# Substitutions in a nanobody against a Klebsiella efflux permease

The target is an efflux RND transporter permease subunit from Klebsiella.

Target sequence: PNIAQTQVKLIPKAPGMTPEEVESRVITPIEQEMLGIPNQAILRSAAKYAIADITIDFTDGTDIYWARQQVAERLSGVMGDLP

Starting nanobody, numbered sequentially along the chain: EVQLQESGGGLVQAGGSLRLSCAASGRTFSIYTMGWFRQAPGKEREFVAEINRSDGSTYYADSVKGRFTISRDNAKNTVYLQMNSLKPEDTAVYYCAAAEDENSAYLYWGQGTQVTVSS

All structures and changes in binding here are computed, not measured.

## Y59→F/L107→R

Binder Y59 in CDR2 rests against target K13, while L107 in CDR3 contacts target V8, R68 and V71. In this mutant, predicted recognition of the target is far poorer. No reliable binding mode emerges, possibly because arginine brings positive charge into a partly nonpolar site beside target R68. The starting design remains the reference, the best design so far.

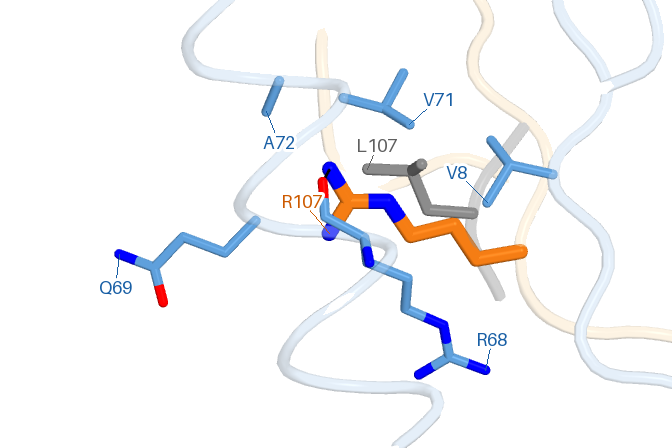
L107→R near target V8, R68 and V71, with the old side chain gray, the new one orange and target residues blue. These views use one predicted model apiece and draw its polar contacts as dashes; the discussion ignores those that don't recur across predictions.

## E50→Y/L107→W

Binder E50 in CDR2 forms a salt bridge with target K13, and L107 lies against the target helix at R68 and V71. With these substitutions, the binder is expected to hold the target much less firmly. Its placement is uncertain. Tyrosine cannot keep the salt bridge, and tryptophan may be too bulky for the leucine site.

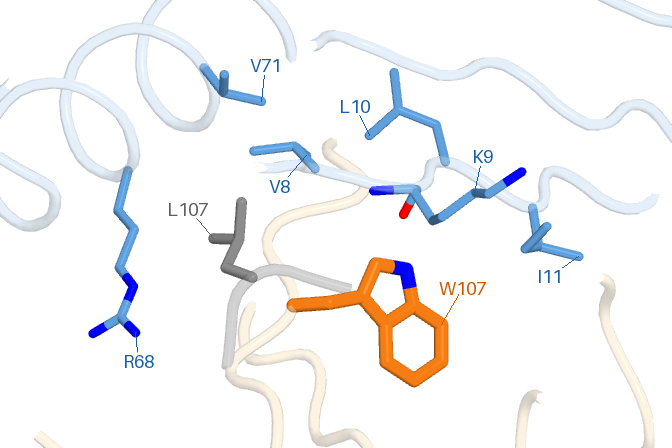
L107→W superposed on the reference pose, near target V8, R68 and V71.

## Y106→A/Y108→H

In CDR3, Y106 contacts target K9 and I11 and makes a backbone hydrogen bond with K9, while Y108 leans on target R68. The mutant's predicted affinity comes out far behind the reference. There is no dependable pose, but shrinking both tyrosines plausibly removes packing surface.

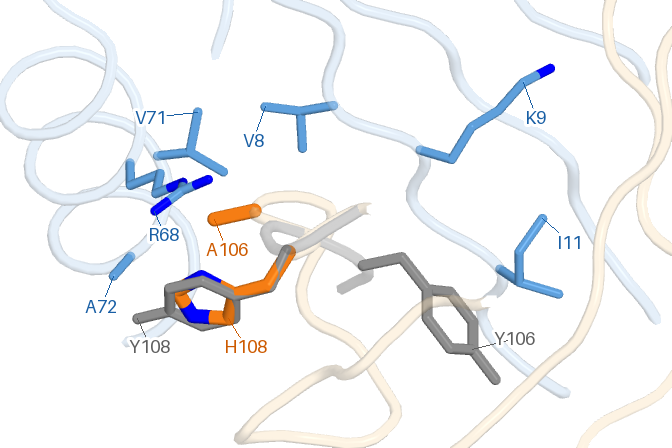
Y106→A/Y108→H superposed on the reference pose, near target K9, I11 and R68.

## D101→E/Y106→I

CDR3 residue D101 only grazes target L75, whereas Y106 lies along the target strand at K9 and I11. Against the reference, modelled binding is judged much worse. The complex is poorly defined; branched isoleucine may substitute badly for a flat ring, though its effect is not isolated.

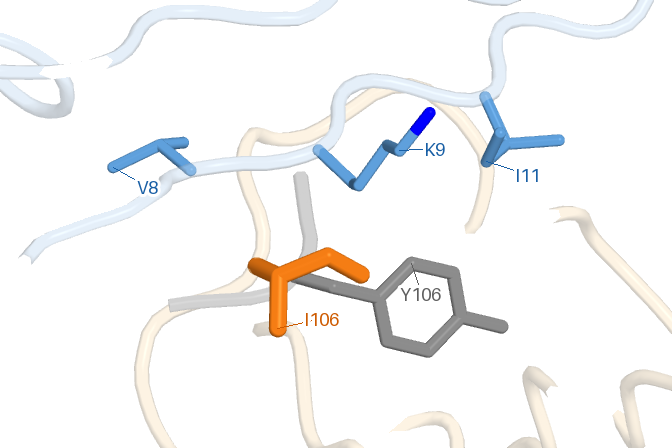
Y106→I superposed on the reference pose, near target V8, K9 and I11.

## S104→H/L107→V

CDR3 residue S104 pairs its backbone with target I11 and hydrogen-bonds to K13. Binder L107 touches target V8, R68 and V71. Carrying both substitutions, the modelled complex appears about as stable as the reference.

H104 keeps the backbone pairing but loses the bond to target K13, and V107 loses target V71 and the hydrogen bond to R68. New contacts may compensate: binder E100 forms a salt bridge with target R68, and binder E1 and Y108 reach target Y65. Neither substitution is kept.

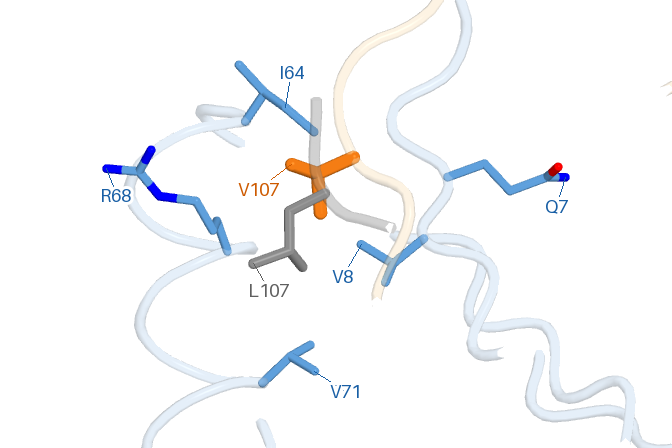
L107→V near target V8, R68 and V71.

## Y106→F/L107→G

Binder Y106 covers target K9 and I11, and L107 meets target V8, R68 and V71. In this mutant, computed recognition is far poorer, with no trustworthy pose. Glycine removes a hydrophobic side chain and may loosen the loop, which could mask any effect of losing the tyrosine hydroxyl.

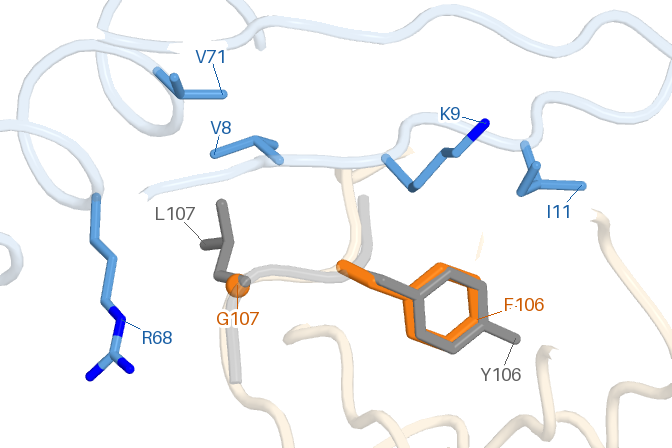
Y106→F/L107→G superposed on the reference pose, near target K9, I11, R68 and V71.

## A99→S/D101→Y

In CDR3, A99 has no consistent target contact, and D101 just brushes target L75. With these substitutions, the binder is predicted to hold the target much more firmly.

Y101 lies against target L75 and M79 and hydrogen-bonds to the backbone of S76. An aromatic ring probably suits this nonpolar helix face better than a carboxylate does. S99 makes no lasting contact, although an indirect contribution is possible. The strand pairing also moves, so that binder Y106 pairs with target I11 and binder S104 with target K13. This mutant becomes the reference.

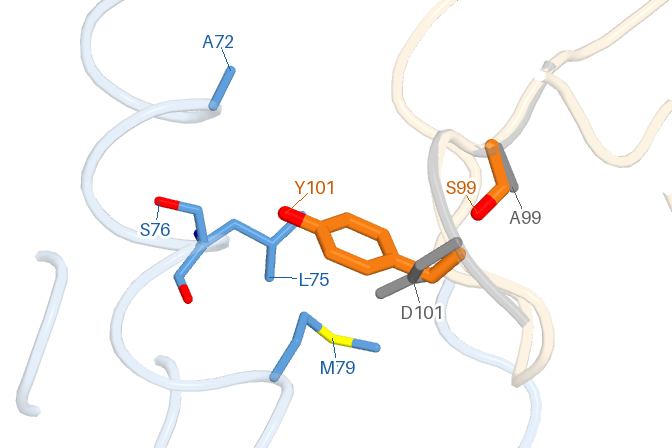
A99→S/D101→Y with the two binders superposed, near target L75, S76 and M79.

## Y106→M/Y108→D

Binder Y106 now touches target K13 while pairing with I11, and Y108 rests on target R68. Predicted affinity falls far behind the reference, and no clear pose is found. Aspartate could in principle attract the target arginine, but that apparently does not make up for losing two rings.

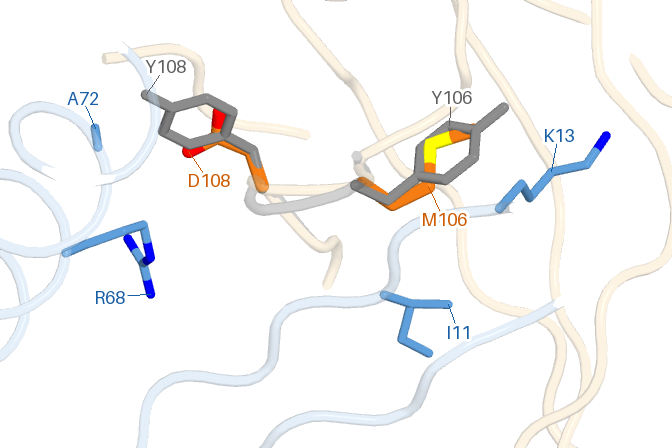
Y106→M/Y108→D superposed on the reference pose, near target I11, K13 and R68.

## E50→D/Y106→V

Binder E50 and Y106 both contact target K13, E50 through a salt bridge. Compared with the reference, computed binding is much worse. The binder cannot be placed reliably. Aspartate preserves the charge, so exchanging the ring for a small branched side chain seems the likelier cause.

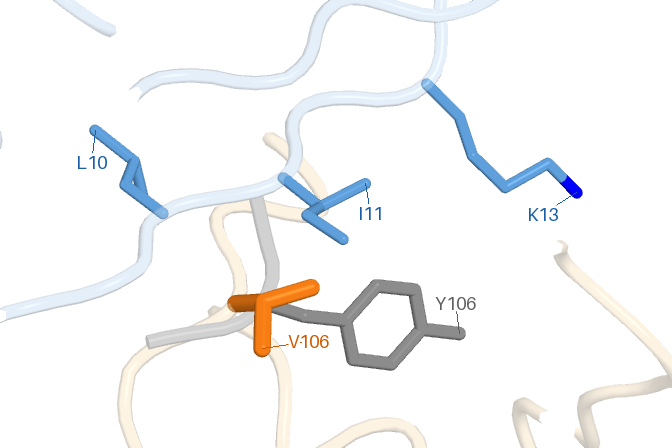
Y106→V superposed on the reference pose, near target L10, I11 and K13.

## E50→D/N103→E

Binder E50 pairs with the charge of target K13, while N103 in CDR3 only skims target K13 and M79. The modelled complex appears more stable than the reference.

D50 keeps the salt bridge, E103 remains peripheral, and framework E44 comes near the like-charged target D53. These contacts do not explain the gain. The result does show that D50 can be tolerated, which points further to valine in the preceding mutant. Both substitutions enter the reference.

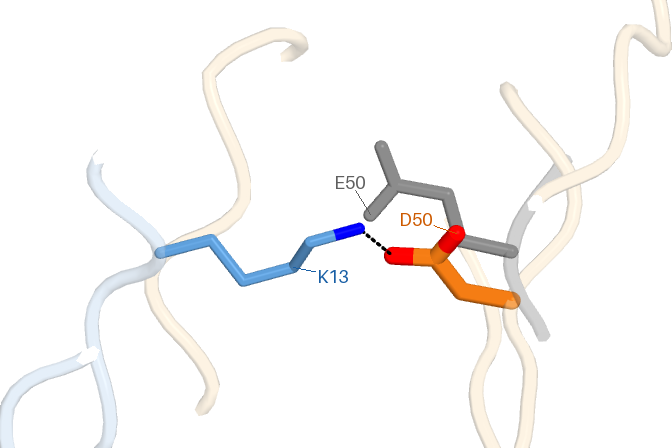
E50→D beside target K13.

## A105→Y/Y106→M

CDR3 residue A105 sits against target P12 and M79, and Y106 pairs with target I11 and touches K13. In this mutant, predicted recognition is poorer.

Y105 additionally reaches target L10 and L75, but the binder shifts and M106 pairs with target K9. Binder E44 trades its salt bridge with target K48 for one with R44. The added packing may not repay this rearrangement and the loss of the ring at 106.

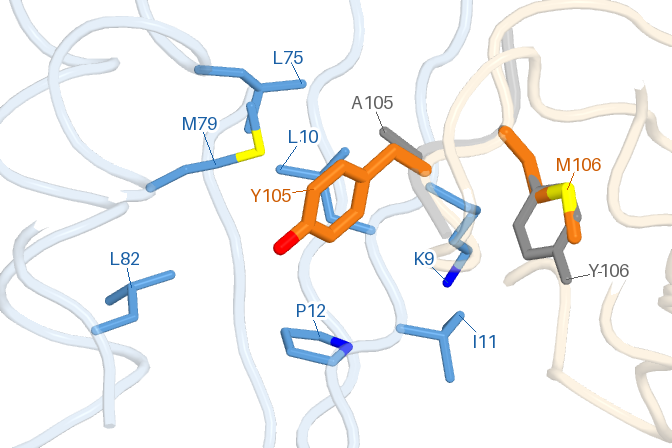
A105→Y/Y106→M with the two binders superposed, near target K9, P12, L75 and M79.

## Y101→E/Y106→Q

Binder Y101 covers target L75 and M79, and Y106 lies by target I11 and K13. With these substitutions, the binder is expected to grip the target far less firmly. No convincing pose results. Both rings give way to flexible polar side chains, and glutamate probably suits the nonpolar helix patch poorly.

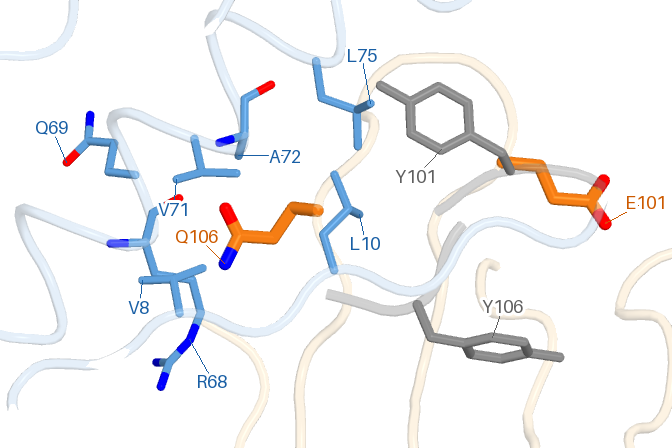
Y101→E/Y106→Q superposed on the reference pose, with target L10, R68, A72 and L75.

## D50→E/E103→D

Binder D50 forms the salt bridge to target K13, and E103 lightly touches target K13 and M79. The mutant's computed affinity comes out far behind the reference.

E50 keeps the bridge and D103 grazes target M79, but binder F47 loses target K13, Y101 loses target L75, and R45 loses its hydrogen bond to target K48. Since the charges are unchanged, side-chain length may affect how the surrounding interface settles.

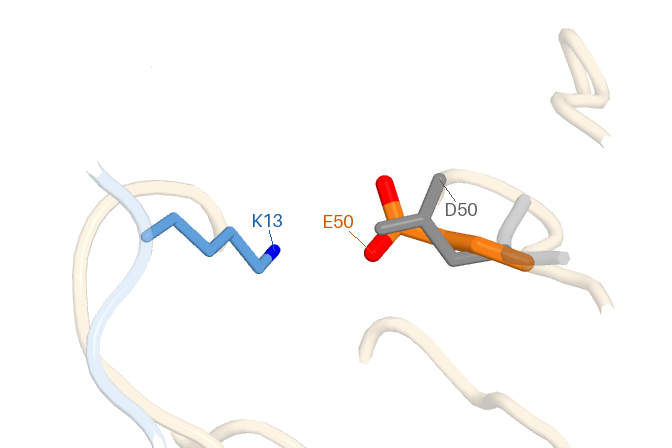
D50→E beside target K13.

## Y59→L/L107→I

Binder Y59 has only marginal contact with target K13, while L107 nestles among target L10, R68, V71 and A72. Set against the reference, predicted binding is judged much worse.

L59 stays marginal. I107 touches target V8 and A72 but loses L10, R68 and V71, suggesting that shape matters here as well as hydrophobicity. Branching alone is a doubtful explanation, since valine is tolerated alongside H104 in the starting design.

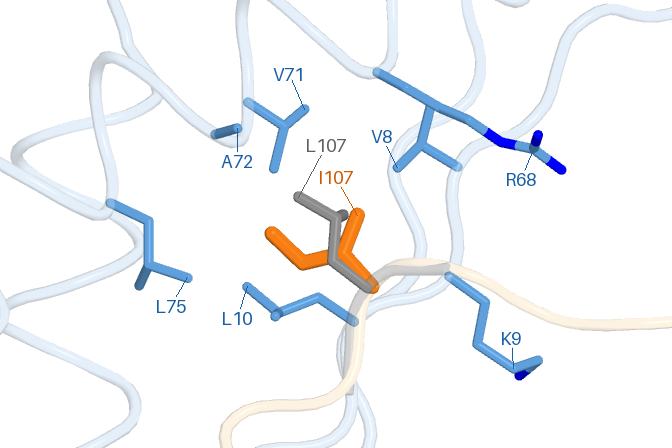
L107→I among target V8, L10, R68, V71 and A72.

## E103→W/L107→D

Binder E103 sits at the fringe of target K13 and M79, and L107 fills the site between target L10 and the helix. The computed complex appears far less stable than the reference.

W103 meets target A72, L75 and M79, and D107 forms a salt bridge with target R68. The binder shifts, however, separating its E1 from target R68 and its E44 from target K48. The new contacts probably cannot replace leucine's nonpolar packing.

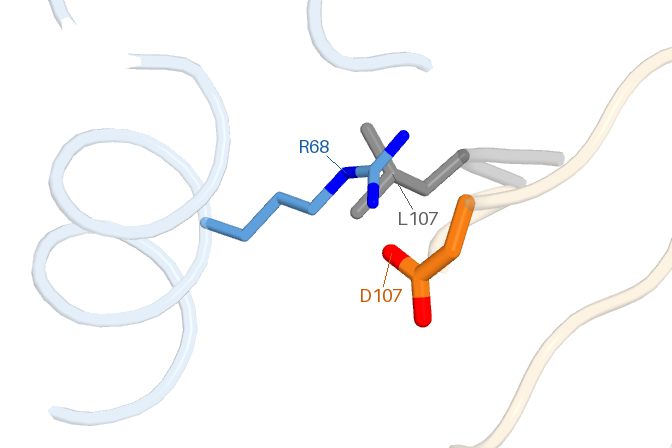
L107→D with the two binders superposed, beside target R68.

## S104→G/Y106→L

Binder S104 and Y106 make backbone hydrogen bonds with target K13 and I11, respectively. In this mutant, modelled recognition is far poorer, and the pose is unresolved. Glycine may make the paired segment too flexible, and leucine may be a poor replacement for the ring.

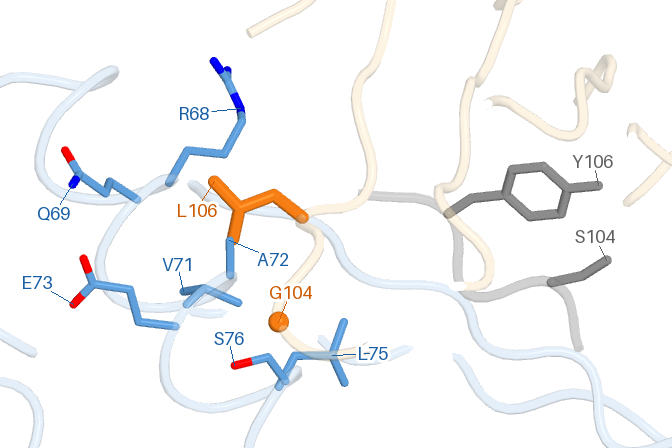
S104→G/Y106→L superposed on the reference pose, with target R68, A72 and L75.

## S104→R/A105→V

Binder S104 pairs with and rests against target K13, while A105 touches target P12 and M79. With these substitutions, the binder is predicted to hold the target more firmly.

R104 keeps the backbone pairing, lies against target M79 and hydrogen-bonds to the backbones of M79 and P83. V105 adds target L75 to alanine's contacts. Arginine's reach and valine's modest extra bulk plausibly outweigh the lost salt bridge between binder E44 and target K48. Both substitutions are kept.

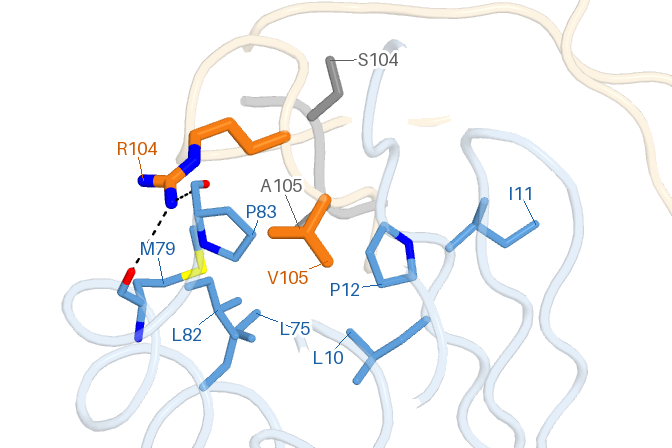
S104→R/A105→V near target P12, L75, M79 and P83.

## E50→D/A99→S/D101→Y/N103→E/S104→R/A105→V

The best design overall carries these six substitutions and is predicted to bind far better than the start, with a confidently modelled interface.

Final sequence: EVQLQESGGGLVQAGGSLRLSCAASGRTFSIYTMGWFRQAPGKEREFVADINRSDGSTYYADSVKGRFTISRDNAKNTVYLQMNSLKPEDTAVYYCAASEYEERVYLYWGQGTQVTVSS

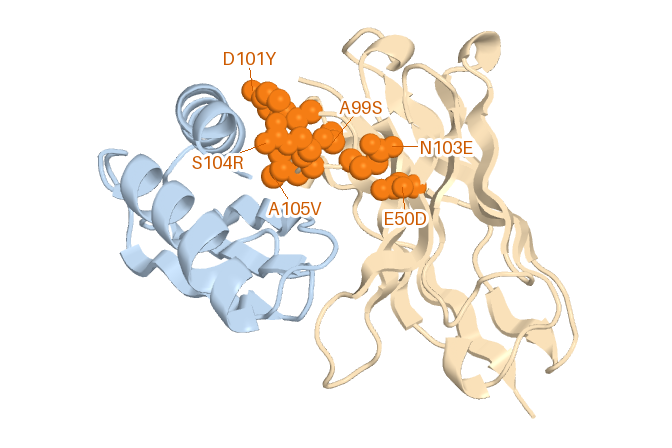
The whole final complex, with the target pale blue, the binder pale orange and the substituted side chains as orange spheres.

The predictions favor a CDR3 that pairs with the target's backbone at I11 and K13 while covering the nearby helix. Because substitutions come in pairs, individual preferences remain inferences. Around target L75 and M79, the favored binder residues are an aromatic at 101, a long hydrogen-bond donor at 104 and a small hydrophobic residue at 105. Leucine at 107 suits the site by target L10, R68 and A72, and tyrosines are best retained at 106 and 108. Target K13 favors an acid at binder position 50, best as D50 together with E103. Framework F37, R45, F47 and W109 add contacts along target K9, I11 and K13.

The predictions argue against replacing binder Y106, since every mutant that does so fares worse, and against charge, great bulk or glycine at 107. They also disfavor an acid at 101, and edits that add local contacts while displacing the binder from this pose.